# Side-chain edits in a minibinder against a GxxExxY protein

The starting design was a 93-residue minibinder that lay against its target, a GxxExxY protein from the Microgenomates group, mainly through one strand and one helix.

Target sequence: MKNQQSDKILYKELSYQIVGALFDAFKSLGSNYQEKYCQRAVEIFLIKRKIPFKREVPVKIAIDNNLIGRHFLDFLISDSVILELKKGNKDNMSDVKQVLMYLKTTGLKLGILAYFGSNGVTYKRIINSDSRHSQMNS

Starting binder sequence: MAEKIKQIIYDIGKAALKKKHPELSDKEIEKYANQFVEMMLNDVYIVKPDGTLLSGGEYLEELAKLGLESKETKDFLKEASSYAELMASFYVR

The binder's first strand paired with the target backbone from Arg125 to Ser129, while binder Tyr45, Val47 and Leu53 met the target helix spanning Met93 to Lys104. The binder's fourth helix ran along target Lys12 to Phe23 and also reached target Tyr123, Arg125 and Ile127.

All structures and effects on binding came from computation, with none measured in an experiment. Each variant was compared with its parent, the best design up to that point.

## 1. Asn42Glu

Binder Asn42, in the second helix, only grazed target Lys124. With glutamate in its place, predicted affinity held steady, and the parent was kept. The new side chain was just as peripheral, so its charge probably had little chance to pair with the lysine.

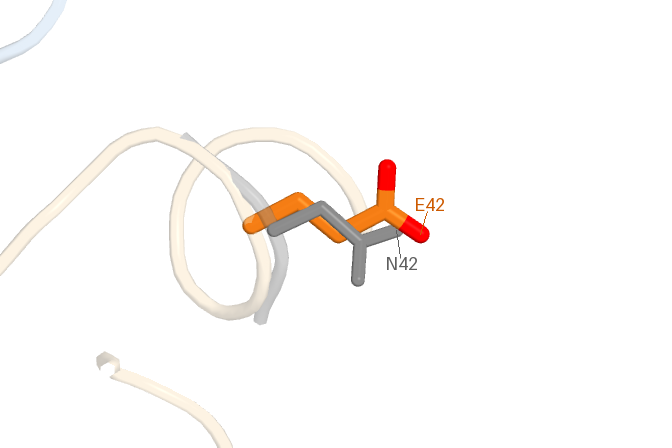
Asn42Glu, with the old side chain gray and the new one orange; target residues, blue in close-ups, are too distant to appear here. Dashes in these pictures mark polar contacts in a single prediction; the description keeps to bonds found in a majority of the models.

## 2. Phe90Asn

In the binder's fourth helix, Phe90 rested against target Tyr16, Val19, Gly20 and Phe23. Predicted affinity fell when it became asparagine, and the edit was dropped. The asparagine could not be placed reliably. A glycine in a helix leaves a hollow that a ring can cover, and a small polar amide was probably a poor substitute on this hydrophobic patch.

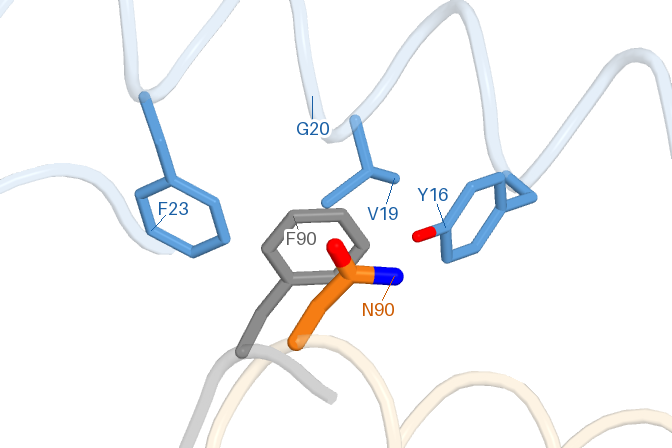
Phe90Asn beside target Tyr16, Val19, Gly20 and Phe23.

## 3. Val47Ile

Val47, on the binder's first strand, touched target Leu100 and Lys104, and its backbone hydrogen-bonded to target Ile127 and Ser129. Isoleucine raised predicted affinity, and this variant became the parent. Ile47 kept the backbone bonds and the Leu100 contact, exchanging Lys104 for target Leu103, Ile126 and Asn128. Its extra carbon likely filled the space between the target's helix and strand more fully, while retaining the beta-branching that suits a strand.

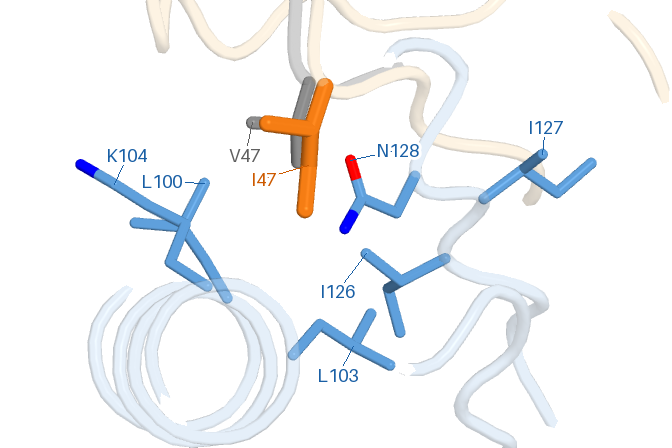
Val47Ile among target Leu100, Leu103, Lys104, Ile126, Ile127 and Asn128.

## 4. Ile46Leu

The neighbouring binder residue, Ile46, leaned on target Ile127. Changing it to leucine lowered predicted affinity, so isoleucine stayed. Leu46 still met Ile127; elsewhere, binder Ser82 gained contact with target Lys12, and binder Lys78 lost contact with target Lys8. These shifts offer no clear explanation, though leucine's weaker preference for strands may have mattered.

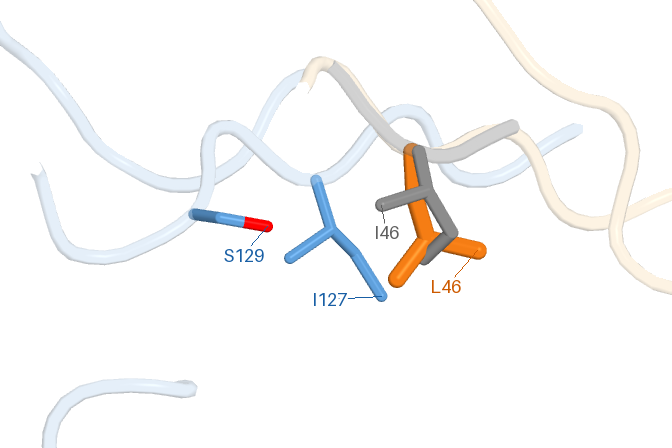
Ile46Leu with target Ile127 and Ser129.

## 5. Leu86Phe

Leu86, in the binder's fourth helix, sat against target Ser15, Tyr16 and Val19. Predicted affinity fell with phenylalanine, and the parent was retained. The ring reached the same residues, so the contacts alone do not account for the loss. A larger, rigid side chain may have fitted less comfortably in space that leucine already filled.

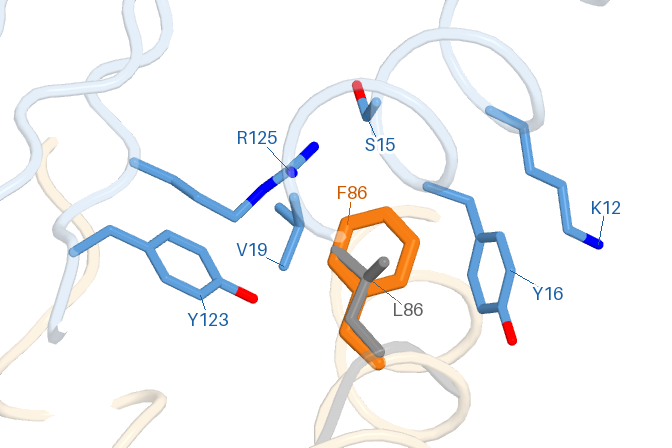
Leu86Phe near target Lys12, Ser15, Tyr16, Val19, Tyr123 and Arg125.

## 6. Asp43Gly

Binder Asp43, in the loop before the first strand, shared a backbone hydrogen bond with target Arg125. The glycine variant showed a fall in predicted affinity and was set aside. That bond survived, and binder Asn42 gained a backbone hydrogen bond to target Lys124. Glycine may have loosened the entry to the strand, and it removed a charge that had paired with Lys124 in the starting design.

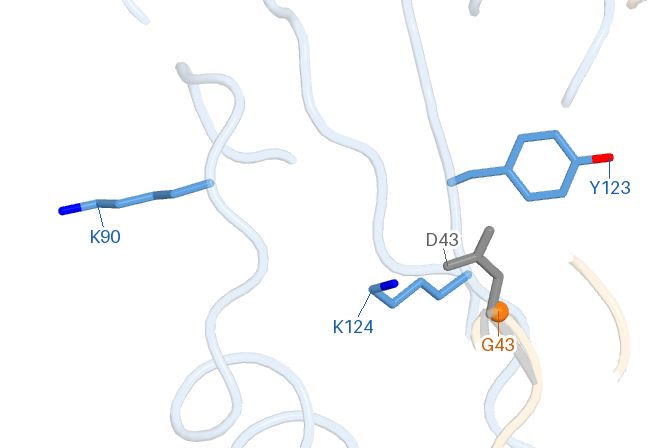
Asp43Gly with target Lys90, Tyr123 and Lys124.

## 7. Ser82Leu

Ser82, on the binder's fourth helix, made only glancing contact with target Lys12. Predicted affinity rose with leucine, and the edit was carried forward alongside Val47Ile. Leu82 settled against Lys12. Lysine has a long hydrocarbon stem beneath its charged tip, and leucine probably covered nonpolar surface that serine was too short to reach.

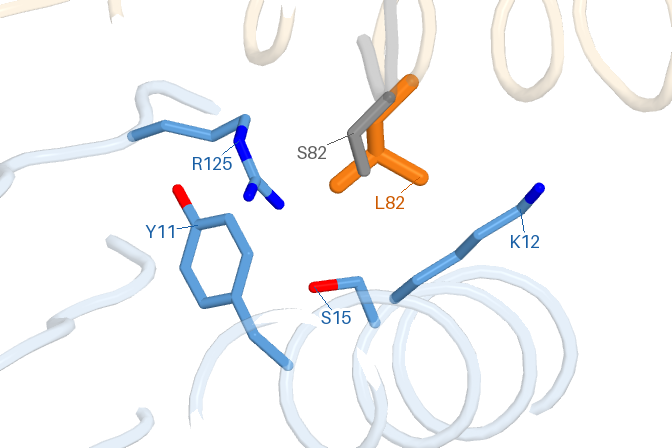
Ser82Leu beside target Tyr11, Lys12, Ser15 and Arg125.

## 8. Tyr91Gln

Just past the fourth helix, binder Tyr91 lay against target Phe23 and Tyr123. Glutamine brought a rise in predicted affinity and joined the parent. Gln91 preserved both contacts and added a hydrogen bond to Tyr123. That bond plausibly supplied the gain, and an aromatic ring appeared unnecessary here.

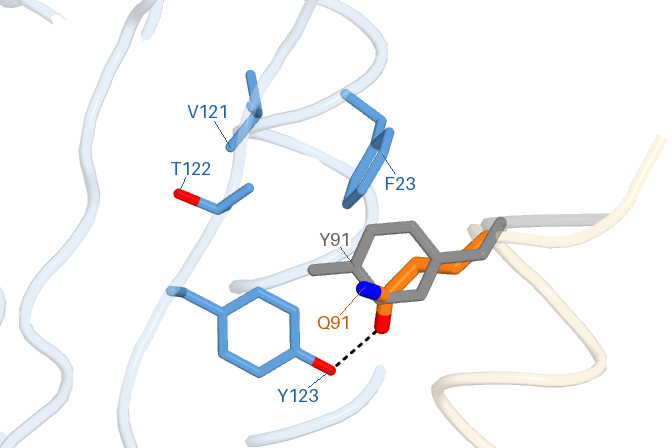
Tyr91Gln with target Phe23, Val121, Thr122 and Tyr123.

## 9. Ile46Asp

Binder Ile46, still resting on target Ile127, was changed to aspartate. Predicted affinity fell sharply, and the edit was rejected. The position of Asp46 was uncertain in the model. A short, charged side chain suits neither a strand nor a hydrophobic neighbour, which may explain why it cost more than leucine had.

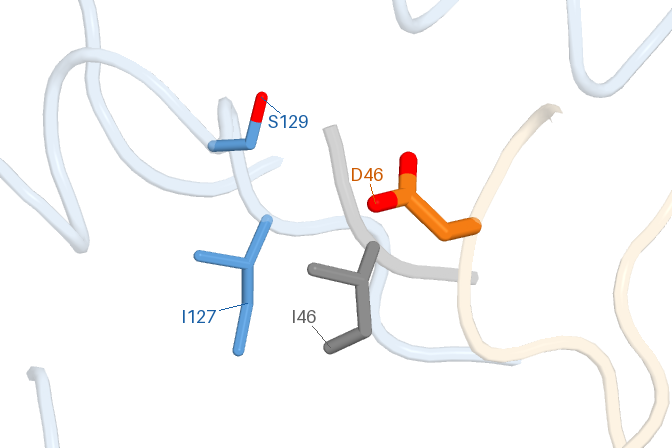
Ile46Asp with target Ile127 and Ser129.

## 10. Glu79Asp

From the fourth helix, binder Glu79 formed a salt bridge with target Arg125, hydrogen-bonded to target Tyr11 and touched target Ile127. Shortening it to aspartate left predicted affinity about level, so glutamate remained. Asp79 lost the Tyr11 bond but kept the other interactions, and binder Pro49 gained contact with target Asp130. The salt bridge, which either acid could make, may have mattered more than side-chain length.

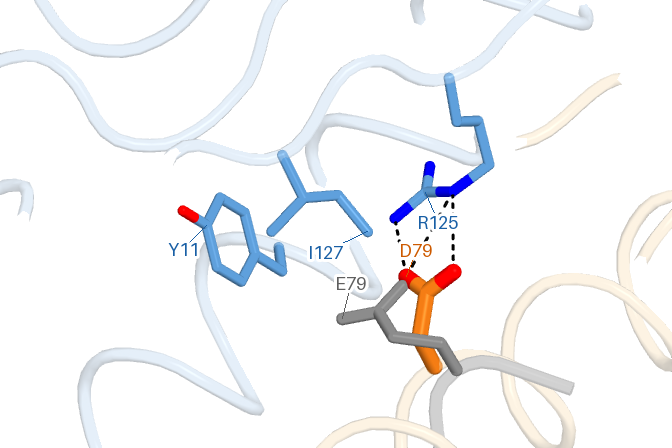
Glu79Asp beside target Tyr11, Arg125 and Ile127.

## 11. Lys78Arg

Lys78, in the binder's fourth helix, lay near another positive charge, target Lys8. Arginine made no appreciable difference to predicted affinity and was not adopted. It came into contact with Lys8, while binder Asp43 lost its close fit against target Lys124. The like charges remained neighbours, so any repulsion presumably persisted.

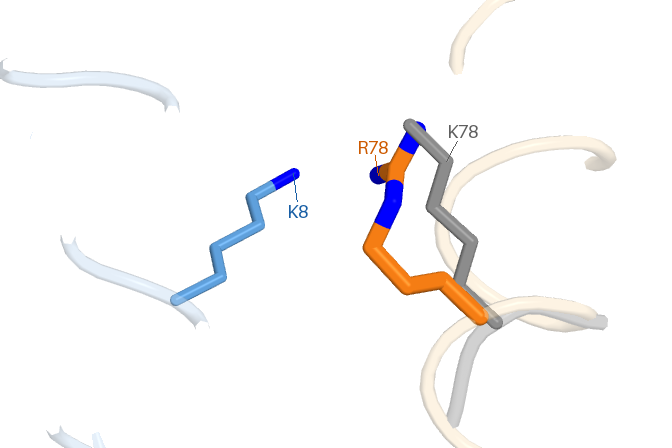
Lys78Arg next to target Lys8.

## 12. Pro49Asn

Binder Pro49, in the loop after the first strand, brushed target Ser129. Predicted affinity was essentially unchanged with asparagine, and the parent stood. Asn49 touched target Asp130, but this contact at the edge of the interface seemed to add little.

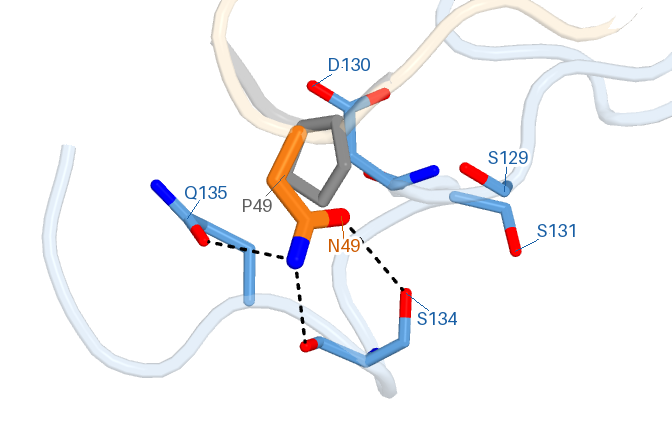
Pro49Asn near target Ser129, Asp130, Ser131, Ser134 and Gln135.

## 13. Ile47Tyr

Binder Ile47 nestled among target Leu100, Leu103, Ile126 and Asn128. With tyrosine there, predicted affinity stayed about the same, and isoleucine was kept. Tyr47 retained the backbone bonds and the Leu100 and Asn128 contacts, but reached target Lys104 in place of Leu103 and Ile126. Binder Leu53 also lost touch with target Val96. The site apparently had room for a ring, with gains and losses roughly cancelling.

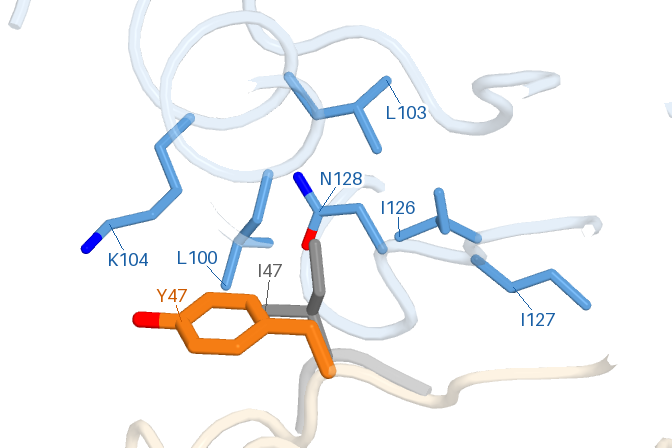
Ile47Tyr among target Leu100, Leu103, Lys104, Ile126, Ile127 and Asn128.

## 14. Asp43Trp

In this parent, binder Asp43 lay against target Lys124, formed a salt bridge with it and held its backbone bond to target Arg125. Tryptophan caused a large fall in predicted affinity and was discarded. Trp43 touched target Thr122 and Lys124, but both the salt bridge and the backbone bond were gone.

The changes spread further. Binder Ile47 lost target Leu103, binder Leu86 traded target Ser15 for Tyr123, binder Tyr83 moved its hydrogen bond from the backbone of target Tyr123 to that of Arg125, and binder Lys78 met target Ile9. The bulky ring probably disturbed the strand pairing, which glycine had preserved at a smaller cost.

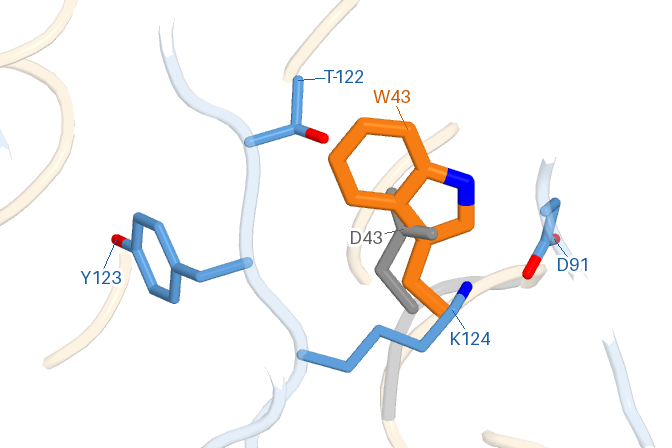
Asp43Trp with target Asp91, Thr122, Tyr123 and Lys124.

## 15. Leu66Trp

Leu66, in the binder's third helix, touched target Met136. Predicted affinity hardly moved with tryptophan, and leucine stayed. Trp66 found no consistent partner on the target, suggesting that the contact with the target's tail had contributed little.

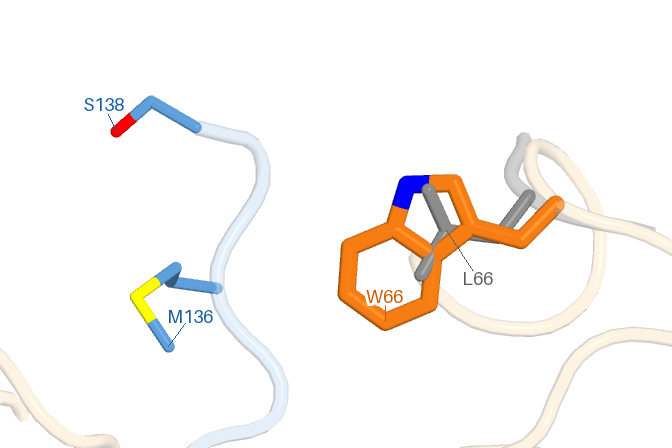
Leu66Trp near target Met136 and Ser138.

## 16. Val44Ile

Val44, on the binder's first strand, only skimmed target Arg125 and Ile127. The isoleucine variant roughly matched the parent in predicted affinity and was not taken forward. Ile44 made the same faint contacts, and binder Asp43 fitted less closely against target Lys124. Unlike at binder position 47, the extra carbon apparently found no space to fill.

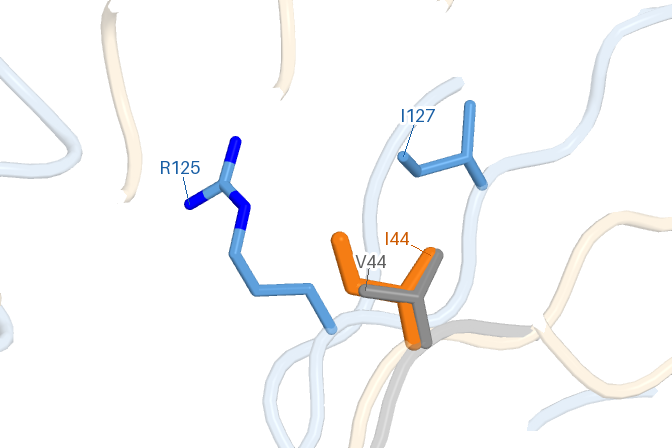
Val44Ile with target Arg125 and Ile127.

## The best design and what the target favors

The best design carried Val47Ile + Ser82Leu + Tyr91Gln. Its predicted affinity was far above that of the start, and its interface was modelled with confidence.

Final binder sequence: MAEKIKQIIYDIGKAALKKKHPELSDKEIEKYANQFVEMMLNDVYIIKPDGTLLSGGEYLEELAKLGLESKETKDFLKEASLYAELMASFQVR

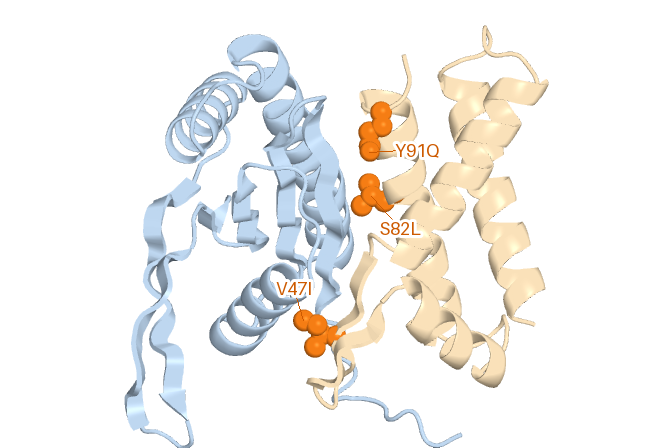
The whole final complex, with the target pale blue, the binder pale orange and the side chains of Val47Ile + Ser82Leu + Tyr91Gln as orange spheres.

The predictions favored a binder strand paired with target Arg125 to Ser129. On the binder, that meant aspartate at 43 beside target Lys124, beta-branched, hydrophobic isoleucine at 46 against target Ile127, and something larger than valine at 47, where isoleucine and tyrosine did similarly well.

Along the binder's fourth helix and just beyond, they favored leucines at 82 and 86, phenylalanine at 90 over target Gly20, and glutamine at 91 to hydrogen-bond with target Tyr123. Either acid served at 79, opposite target Arg125. Binder Tyr45, Leu53, Tyr83, Glu85 and Ser89 also lined the interface but were never varied.

The edits at binder positions 42, 44, 49, 66 and 78 made little computed difference. The predictions argued against short polar or charged residues at the hydrophobic positions 46 and 90, leucine at 46, phenylalanine at 86, and glycine or, especially, tryptophan at 43.